The binder covered a mostly helical surface of the bacterial large ribosomal subunit protein uL22, where exposed hydrophobic side chains lay among charged ones and ran into a neighbouring loop. Every structure and outcome here was computed, with nothing drawn from binding experiments.

Target sequence: MEVQAITRYARMSPKKMREVARTIQGRKAPEAVDLLGIIPRKSARLIAKTLKSAIANAENNANLSADSLVVKTAVIENGPVLKRFKAAAKGSAAPRRKKMSHIRIVLADGNN

Starting antibody Fv: VH: EVQLQQSGPELVKPGASVKMSCKASGYTFTYYMMHWVKQKPGQGLEWIGYIYALIDLIKYNEKFKGKATLTSDKSSSTAYMELSSLASEDSAVYYCARSENAIGLGYWGQGTLVTVSA VL: NIMMTQSPSSLAVSAGEKVTMSCKSSQSLYNEFRGKYYLAWYQQKPGQSPKLLIYWASNRYSGVPDRFTGSGSGTDFTLTISSVQAEDLAVYYCHQIVDDYTFGGGTKLEIK

This is the structural model for those sequences.
């Protein structure tokens, strides 16, 4: 049985998010929460919120214990790229790109 | 079983550098942070830094930036610490220790004694 | 920096007596992700590496005898040994895992 949570439009680039998402792949859900809590990255906090939502969904909607859950999938999908402009020297504008991410966490009931 | 085997004692002169090792076995090396801790003779424990090999994350105690350099070799499951510009205050036992996912340092090496003598 | 202050610096007791030692932090060690105090206690016997005794302020690590009890919250933490034994001769350190991983200065326990 699988339960998921998705956070869309996280304000962090997919590259930065994937770096941290790798750390929780395949881990037991409580251990993944603990690990994300000590990684000194904003991306760890963003991923942890989605992970906690997936755990809550499993507990509330499927009556599963958090201790029985494994992170089956921790995937970062590309979100939209937002164009921004910053004033540059001599009055010209310099384009900027702000990358966004979608966070998908799938928990499976099943242990090992 | 989890084991951390550190390299042997070092006797070095002031101004020199030393590189010590911590070989890990019994677990997946990249899954855990490896910490380094200093203890001068008869004194307490002082945190130096850690390396998280899975994502090449290194964090130093600010006091040890420029003094200690942490590296690792994933293929041999070995963490390294190099101490530079050695002085008498660097004489200590240096431990490696594996982090237990925000619980604490659950497995410790036996320590590497560094003696800096003029 | 989180300052960790242990008291007393040393004490001597007879075997069978109850011992209490204190660890105080300069700021709260509460982690909101996990809902735990990120405070650990270590025992270091003469000539040995430190050994983890207590994690999350009050949980005994694997293999630690029942006579060792951790307690406290916020910034004030206590390690209690209910009936001291000869092999408990050691220096005891507290350690915070919230940020810069600082250790307390240690409490040396001697057995008369």
């Amino acid at each position: 049985m699988e339960v998921q949570a998705i956070t869309r439009y996280a304000r962090m680039s997919p590259k930065k998010m994937r770096e941290v998402a790798r750390t929780i792949q395949g881990r037991k859900a409580p251990e993944a929460v603990d690990l994300l809590g000590i990684i000194p990255r904003k991306s760890a906090r963003l991923i942890a919120k989605t992970l906690k939502s997936a755990i809550a969904n499993a507990e509330n909607n499927a009556n599963l214990s958090a201790d029985s859950l494994v992170v089956k999938t921790a995937v970062i999908e590309n979100g939209p790229v937002l164009k921004r402009f910053k004033a540059a020297a001599k009055g010209s504008a310099a384009p900027r790109r702000k990358k966004m991410s979608h966070i998908r966490i799938v928990l499976a009931d099943g242990n090992n | 079983e989890v084991q951390l085997q550190q390299s042997g004692p070092e006797l070095v002169k002031p101004g020199a550098s030393v590189k010590m090792s911590c070989k890990a076995s019994g677990y997946t090396f990249t899954y855990y942070m490896m910490h380094w801790v200093k203890q001068k003779p008869g004194q307490g424990l002082e945190w130096i830094g850690y390396i998280y090999a899975l994502i090449d994350l290194i964090k130093y105690n600010e006091k040890f930036k420029g003094k200690a350099t942490l590296t690792s070799d994933k293929s041999s499951s070995t963490a390294y610490m190099e101490l530079s510009s050695l002085a008498s205050e660097d004489s200590a036992v240096y431990y490696c220790a594996r982090s237990e996912n925000a619980i604490g340092l659950g497995y410790w090496g036996q320590g590497t004694l560094v003696t800096v003598s003029a | 920096n989180i300052m960790m202050t242990q008291s007393p610096s040393s004490l001597a007791v007879s075997a069978g007596e109850k011992v209490t030692m204190s660890c105080k932090s300069s700021q709260s060690l509460y982690n909101e992700f996990r809902g735990k105090y990120y405070l650990a206690w270590y025992q270091q016997k003469p000539g040995q590496s430190p050994k983890l005794l207590i994690y999350w302020a009050s949980n005994r690590y694997s293999g630690v005898p029942d006579r060792f009890t951790g307690s406290g919250s916020g910034t004030d933490f206590t390690l209690t040994i209910s009936s001291v034994q000869a092999e408990d001769l050691a220096v005891y350190y507290c350690h915070q895992i919230v940020d810069d991983y600082t250790f307390g200065g240690g409490t040396k326990l001697e057995i008369k």

Numbering is sequential along each chain. Binder residues carry VH or VL, and all others belong to the target.

At the start, VH CDR-H2 lay against E19, T23, L35 and P40, while VH M33 met I38. VL F33 rested on G37, A48 and K52, and VL R34 formed a salt bridge with D34. Each step was made on the best design so far, and its mutations were carried forward only where stated.

## Step 1: VH 55, VL 33

Changing VH I to R at position 55 and VL F to L at position 33 gave a far poorer predicted binder. The isoleucine had packed against E19 and T23, and the phenylalanine against G37, A48 and K52. The variant could not be placed reliably, leaving the cause unclear.

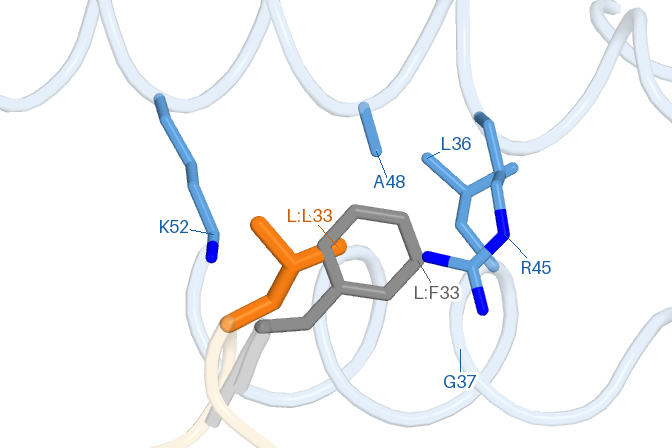
VL F to L at position 33, overlaid on the earlier pose, with the old side chain gray, the new one orange and target residues including G37, A48 and K52 blue. Here and below, any dashes link polar atoms that lie close in one sampled model; the discussion ignores those that don't recur across predictions.

## Step 2: VH 102, VL 34

VH A to L at position 102, with VL R to K at position 34, made a much poorer predicted binder. Both original residues had contacted D34, and no dependable pose emerged. Leucine may have crowded that spot, or lysine may have kept the charge without arginine's reach.

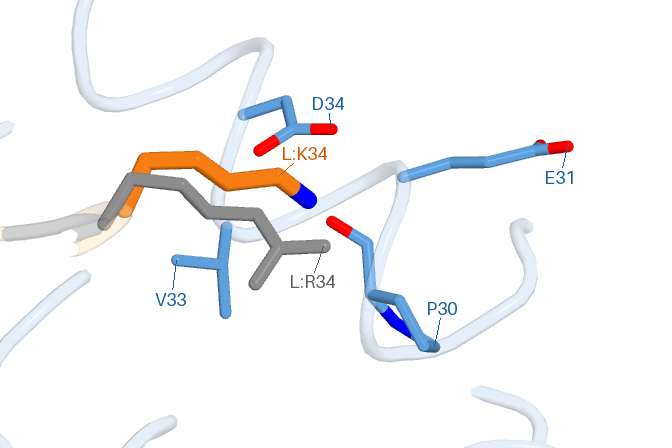
VL R to K at position 34, overlaid on the earlier pose near V33 and D34.

## Step 3: VH 101, VL 33

With VH N to G at position 101 and VL F to I at position 33, the design was a poorer predicted binder. Glycine gave up light contacts with R27, E31 and L35, and may have loosened CDR-H3. Isoleucine packed against L36, G37 and R45 and kept the backbone hydrogen bond to K52.

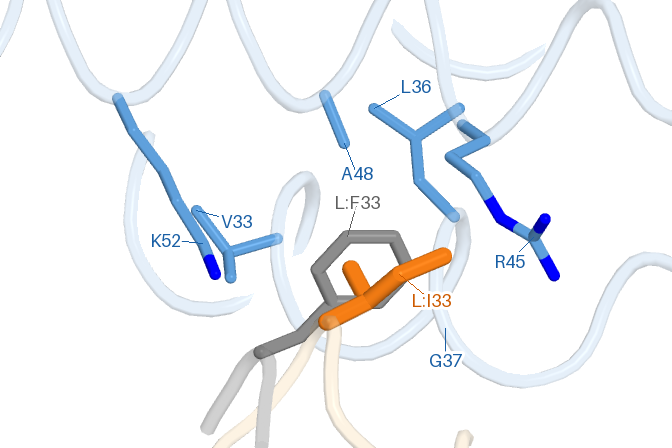
VL F to I at position 33, beside L36, G37, R45 and K52.

## Step 4: VH 50, VL 38

Mutating VH Y to K at position 50 and VL Y to F at position 38 produced a far poorer predicted binder. Both tyrosines had only grazed the target around I38, so their contacts did not explain why the variant lacked a credible pose.

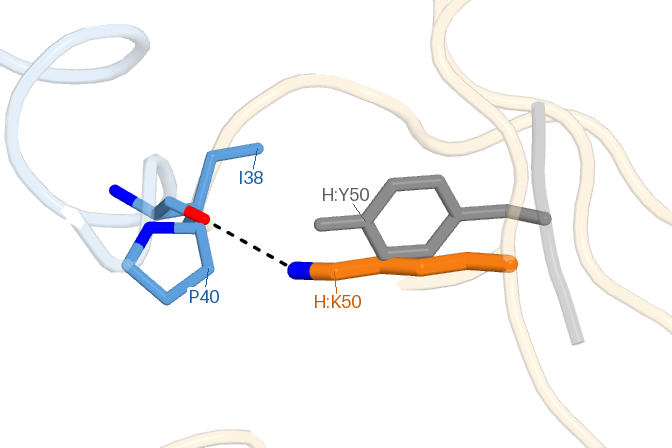
VH Y to K at position 50, with I38 and P40.

## Step 5: VL 33 and 34

VL F to W at position 33 plus VL R to F at position 34 yielded a comparable predicted binder. The salt bridge to D34 disappeared, but VL F34 spread across V33, L36, G37, A48 and K52, while VL W33 met A48 and K49. Added packing plausibly offset the lost charge pair.

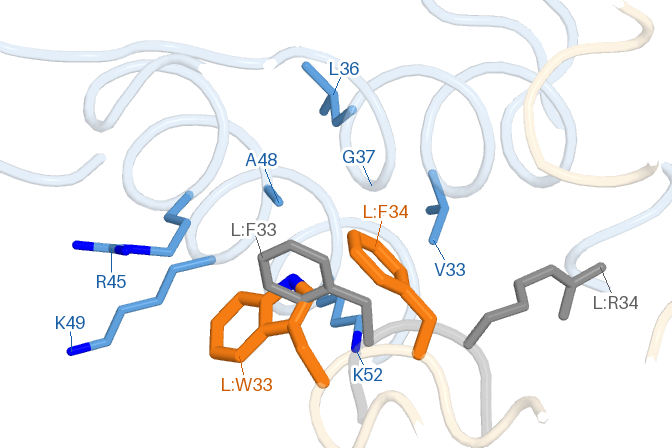
VL F to W at position 33 and R to F at position 34, near V33, A48 and K52.

## Step 6: VH 33 and 52

After VH M to D at position 33 and VH Y to M at position 52, the design was a far poorer predicted binder, with no trustworthy pose. A carboxylate would probably have been costly against I38, where methionine had packed. The ring covering T23 and L35 was also gone.

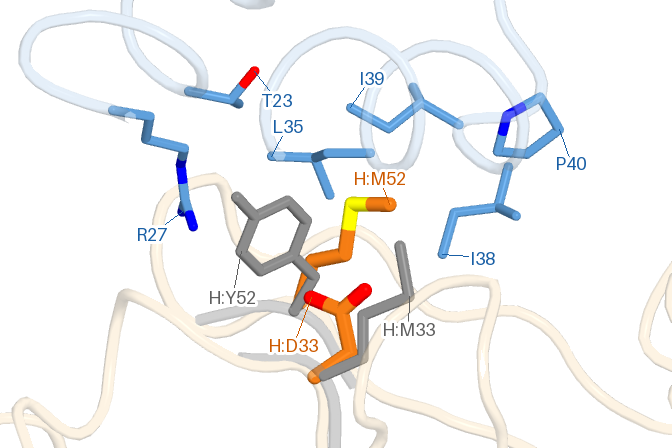
VH M to D at position 33 and Y to M at position 52, overlaid on the earlier pose near T23, L35 and I38.

## Step 7: VH 54 and 102

VH L to I at position 54 and VH A to V at position 102 left a much poorer predicted binder. Local packing actually grew, at R22 and I38 respectively, but VL F33 lost its A48 contact and its backbone hydrogen bond to K52. The beta-branched side chains may have nudged the whole Fv out of position.

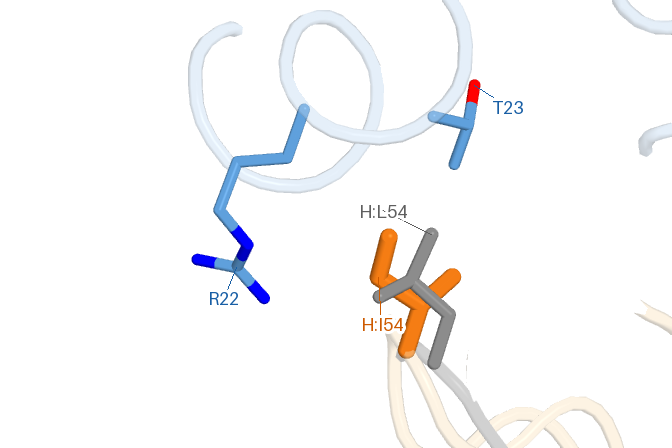
VH L to I at position 54, beside R22 and T23.

## Step 8: VH 52 and 99

Pairing VH Y to L at position 52 with VH S to T at position 99 gave a far poorer predicted binder. Leucine merely brushed I39, losing tyrosine's packing on T23 and L35 and its hydrogen bond to R27. Threonine, like serine, hardly reached I38, so the missing ring seemed the likelier cause.

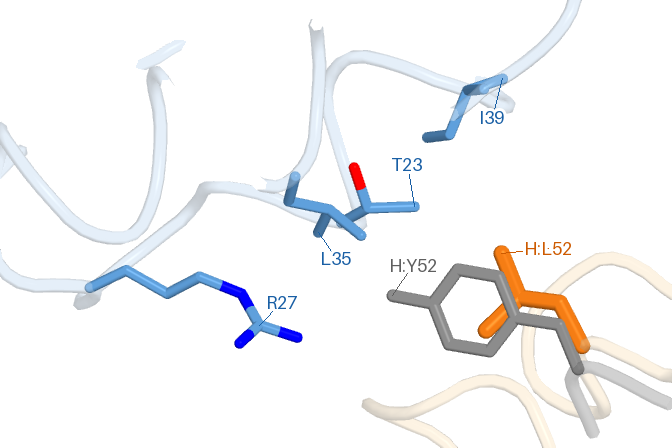
VH Y to L at position 52, with T23, R27, L35 and I39.

## Step 9: VH 31 and 52

VH Y to W at position 31 and VH Y to F at position 52 made a better predicted binder, and both were kept. Tryptophan retained the backbone hydrogen bond to R27 and added packing against it, as broad rings often do with arginine. Phenylalanine still covered T23 and L35, suggesting that the ring mattered more than the hydroxyl's lost bond to R27.

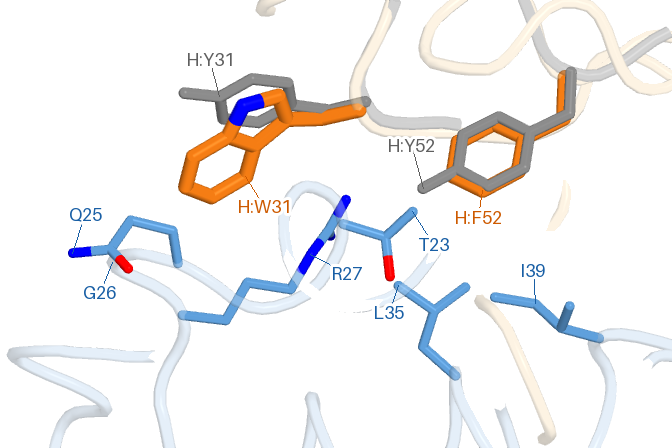
VH Y to W at position 31 and Y to F at position 52, around T23, R27 and L35.

## Step 10: VH 55, VL 32

Changing VH I to V at position 55 and VL E to D at position 32 resulted in a poorer predicted binder. Each side chain lost a carbon. Valine only skimmed E19 and T23, where isoleucine had packed, and aspartate lost glutamate's faint contact with K52. Reach appeared to matter.

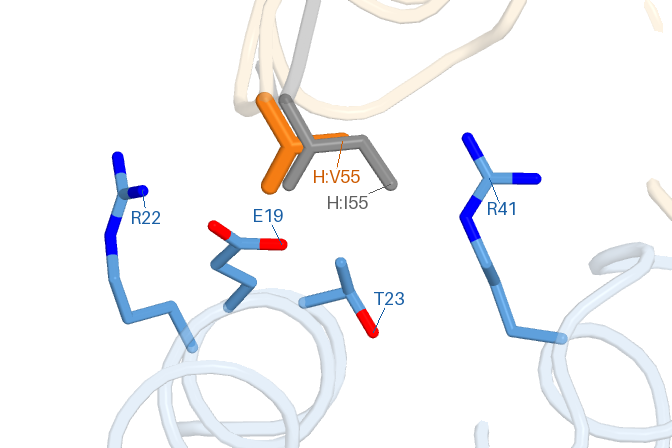
VH I to V at position 55, near E19, R22 and T23.

## Step 11: VH 99, VL 38

With VH S to K at position 99 and VL Y to W at position 38, the design was about as good a predicted binder as before. Lysine stayed marginal to I38. Tryptophan packed on G37 and I38, where tyrosine had made little contact, yet the pair brought no net gain.

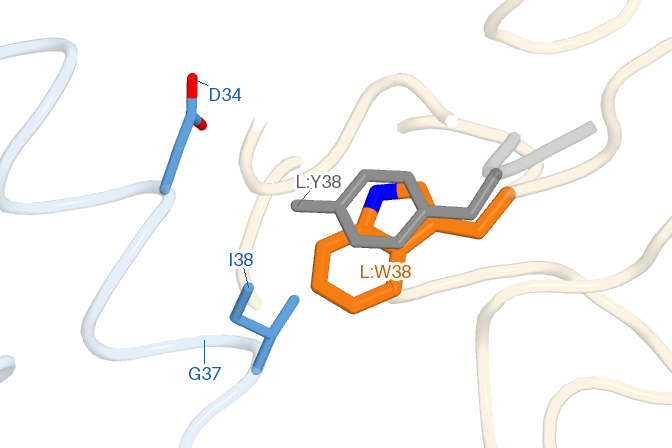
VL Y to W at position 38, with D34, G37 and I38.

## Step 12: VH 54, VL 33

VH L to Q at position 54, alongside VL F to G at position 33, gave a poorer predicted binder. Glutamine held on to T23 and hydrogen bonded to the R22 backbone. Glycine, however, left G37 and A48 without their packing partner and lost the backbone bond to K52, probably the greater effect.

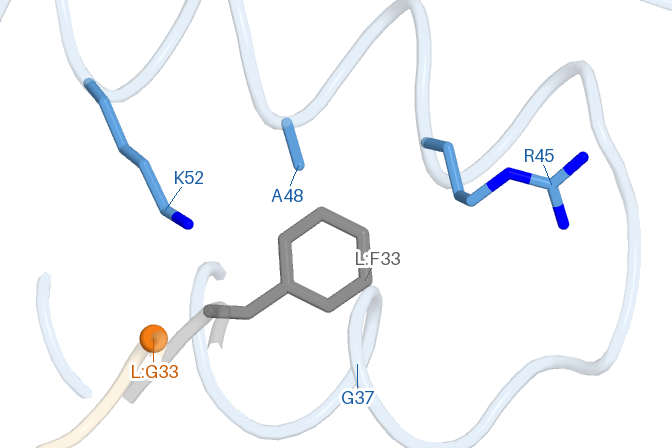
VL F to G at position 33, near G37, A48 and K52.

## Step 13: VH 33, VL 33

Mutating VH M to F at position 33 and VL F to I at position 33 produced a better predicted binder, which became the best design so far. VH F33 reached L35 as well as I38, covering more hydrophobic surface. VL I33 packed against G37, R45 and A48 and preserved the K52 backbone bond. That same isoleucine had accompanied a decline in step 3, so its partner mutation or the background probably made the difference.

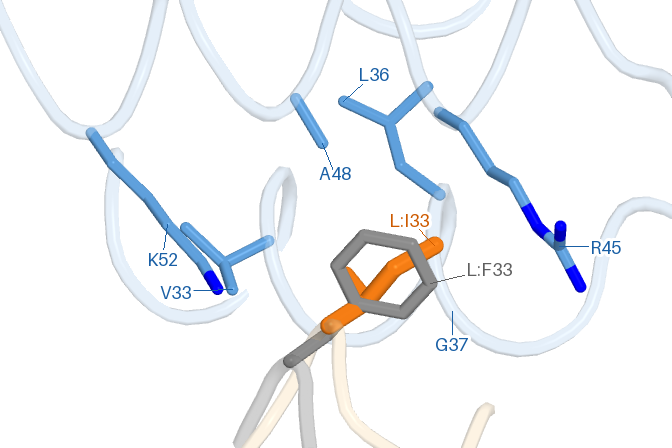
VL F to I at position 33, among G37, R45, A48 and K52.

## Step 14: VH 101 and 102

VH N to E at position 101 with VH A to T at position 102 made a far poorer predicted binder. Glutamate gained a salt bridge to R27 and threonine reached I38, but packing on E19, P40 and R45 fell away elsewhere. As in step 7, a bulkier CDR-H3 may have displaced the other loops.

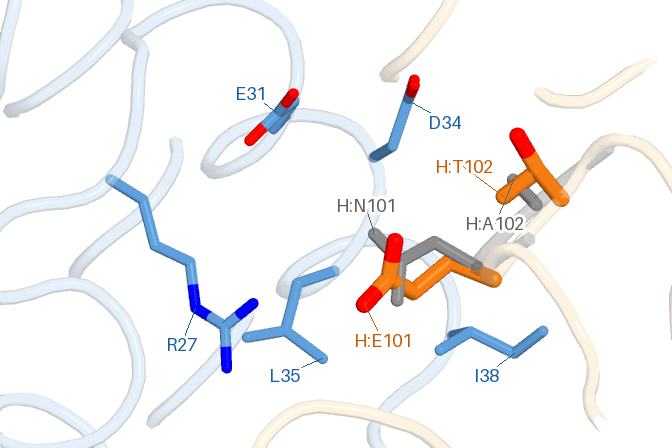
VH N to E at position 101 and A to T at position 102, near R27, D34 and I38.

## Step 15: VH 101, VL 34

After VH N to A at position 101 and VL R to Q at position 34, the design was a roughly equivalent predicted binder. VH A101 kept D34 but lost L35, and VH A102 slipped off D34. Glutamine replaced the D34 salt bridge with a hydrogen bond, which may have limited the cost.

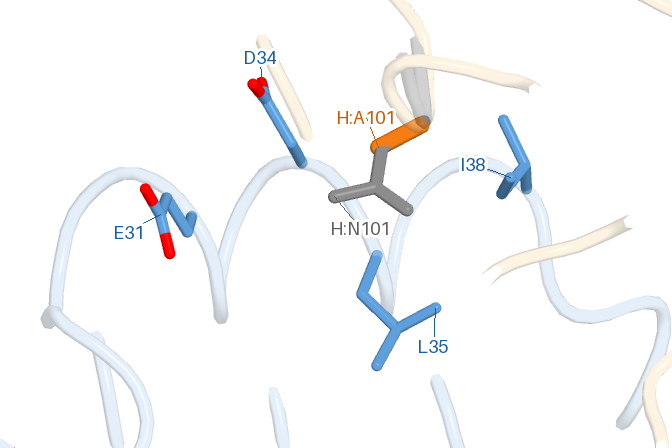
VH N to A at position 101, beside D34 and L35.

## Step 16: VH 103, VL 38

Combining VH I to R at position 103 with VL Y to F at position 38 gave a better predicted binder, and both were carried forward. Isoleucine had made no lasting contact, whereas the long, positive arginine formed a salt bridge with D34. Phenylalanine settled against nonpolar I38, which tyrosine had only brushed. Its presence here pointed to VH K50 as the likelier problem in step 4.

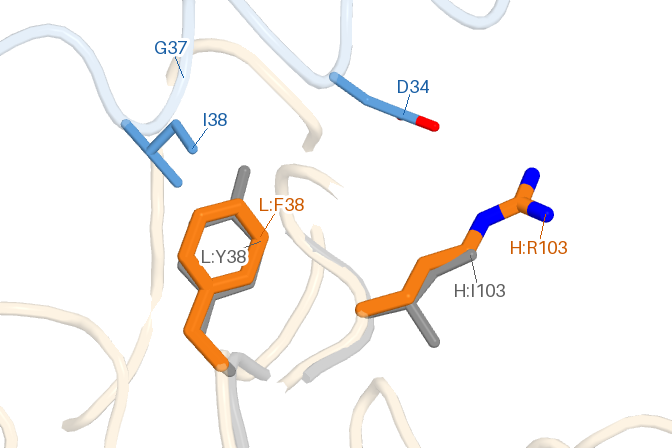
VH I to R at position 103 and VL Y to F at position 38, with D34, G37 and I38.

## Step 17: VH 99, VL 31

VH S to G at position 99 and VL N to D at position 31 yielded a poorer predicted binder. Glycine lost a slight contact with I38. Asparagine had hydrogen bonded to the G37 backbone, probably as a donor, a role that charged aspartate cannot fill. Nearby, VL E32 lost its backbone bond to K52 and VL I33 came off L36.

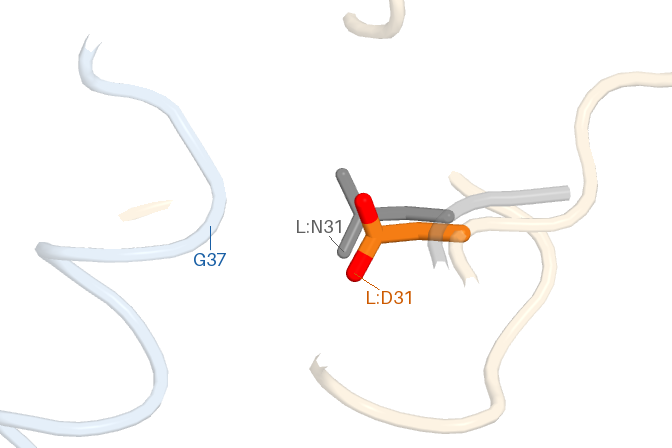
VL N to D at position 31, beside G37.

## What the predictions favored

The best design overall combined steps 9, 13 and 16. It was a far better predicted binder than the start, with a confidently modelled interface.

Final sequence: VH: EVQLQQSGPELVKPGASVKMSCKASGYTFTWYFMHWVKQKPGQGLEWIGYIFALIDLIKYNEKFKGKATLTSDKSSSTAYMELSSLASEDSAVYYCARSENARGLGYWGQGTLVTVSA VL: NIMMTQSPSSLAVSAGEKVTMSCKSSQSLYNEIRGKYFLAWYQQKPGQSPKLLIYWASNRYSGVPDRFTGSGSGTDFTLTISSVQAEDLAVYYCHQIVDDYTFGGGTKLEIK

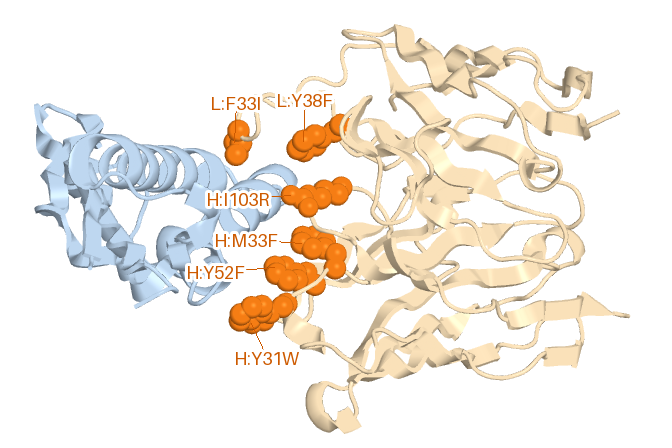
The final complex, with the target pale blue, the binder pale orange and side chains that differ from the start as orange spheres.

The predictions favored aromatic cover for R27 and the patch around T23, L35 and I38: tryptophan at VH 31 and phenylalanine at VH 33, VH 52 and VL 38. These arrived in paired mutations, so individual credit remained uncertain. Aliphatic VH L54, VH I55 and VH L57 held one edge. At the other, VL I33 supplied hydrophobic bulk near G37 and A48, with the amide of VL N31 bonded to the target backbone. D34 was well served by arginines at VH 103 and VL 34, although the latter could be traded for other contacts.

The changes to avoid, judging from the pairs tried, were enlarging VH A102, removing the ring at VH 52, shortening VH I55, stripping VL 33 to glycine, and putting charge at VH 33, VH 50 or VL 31. New local contacts tended to pay off only when the other loops stayed seated.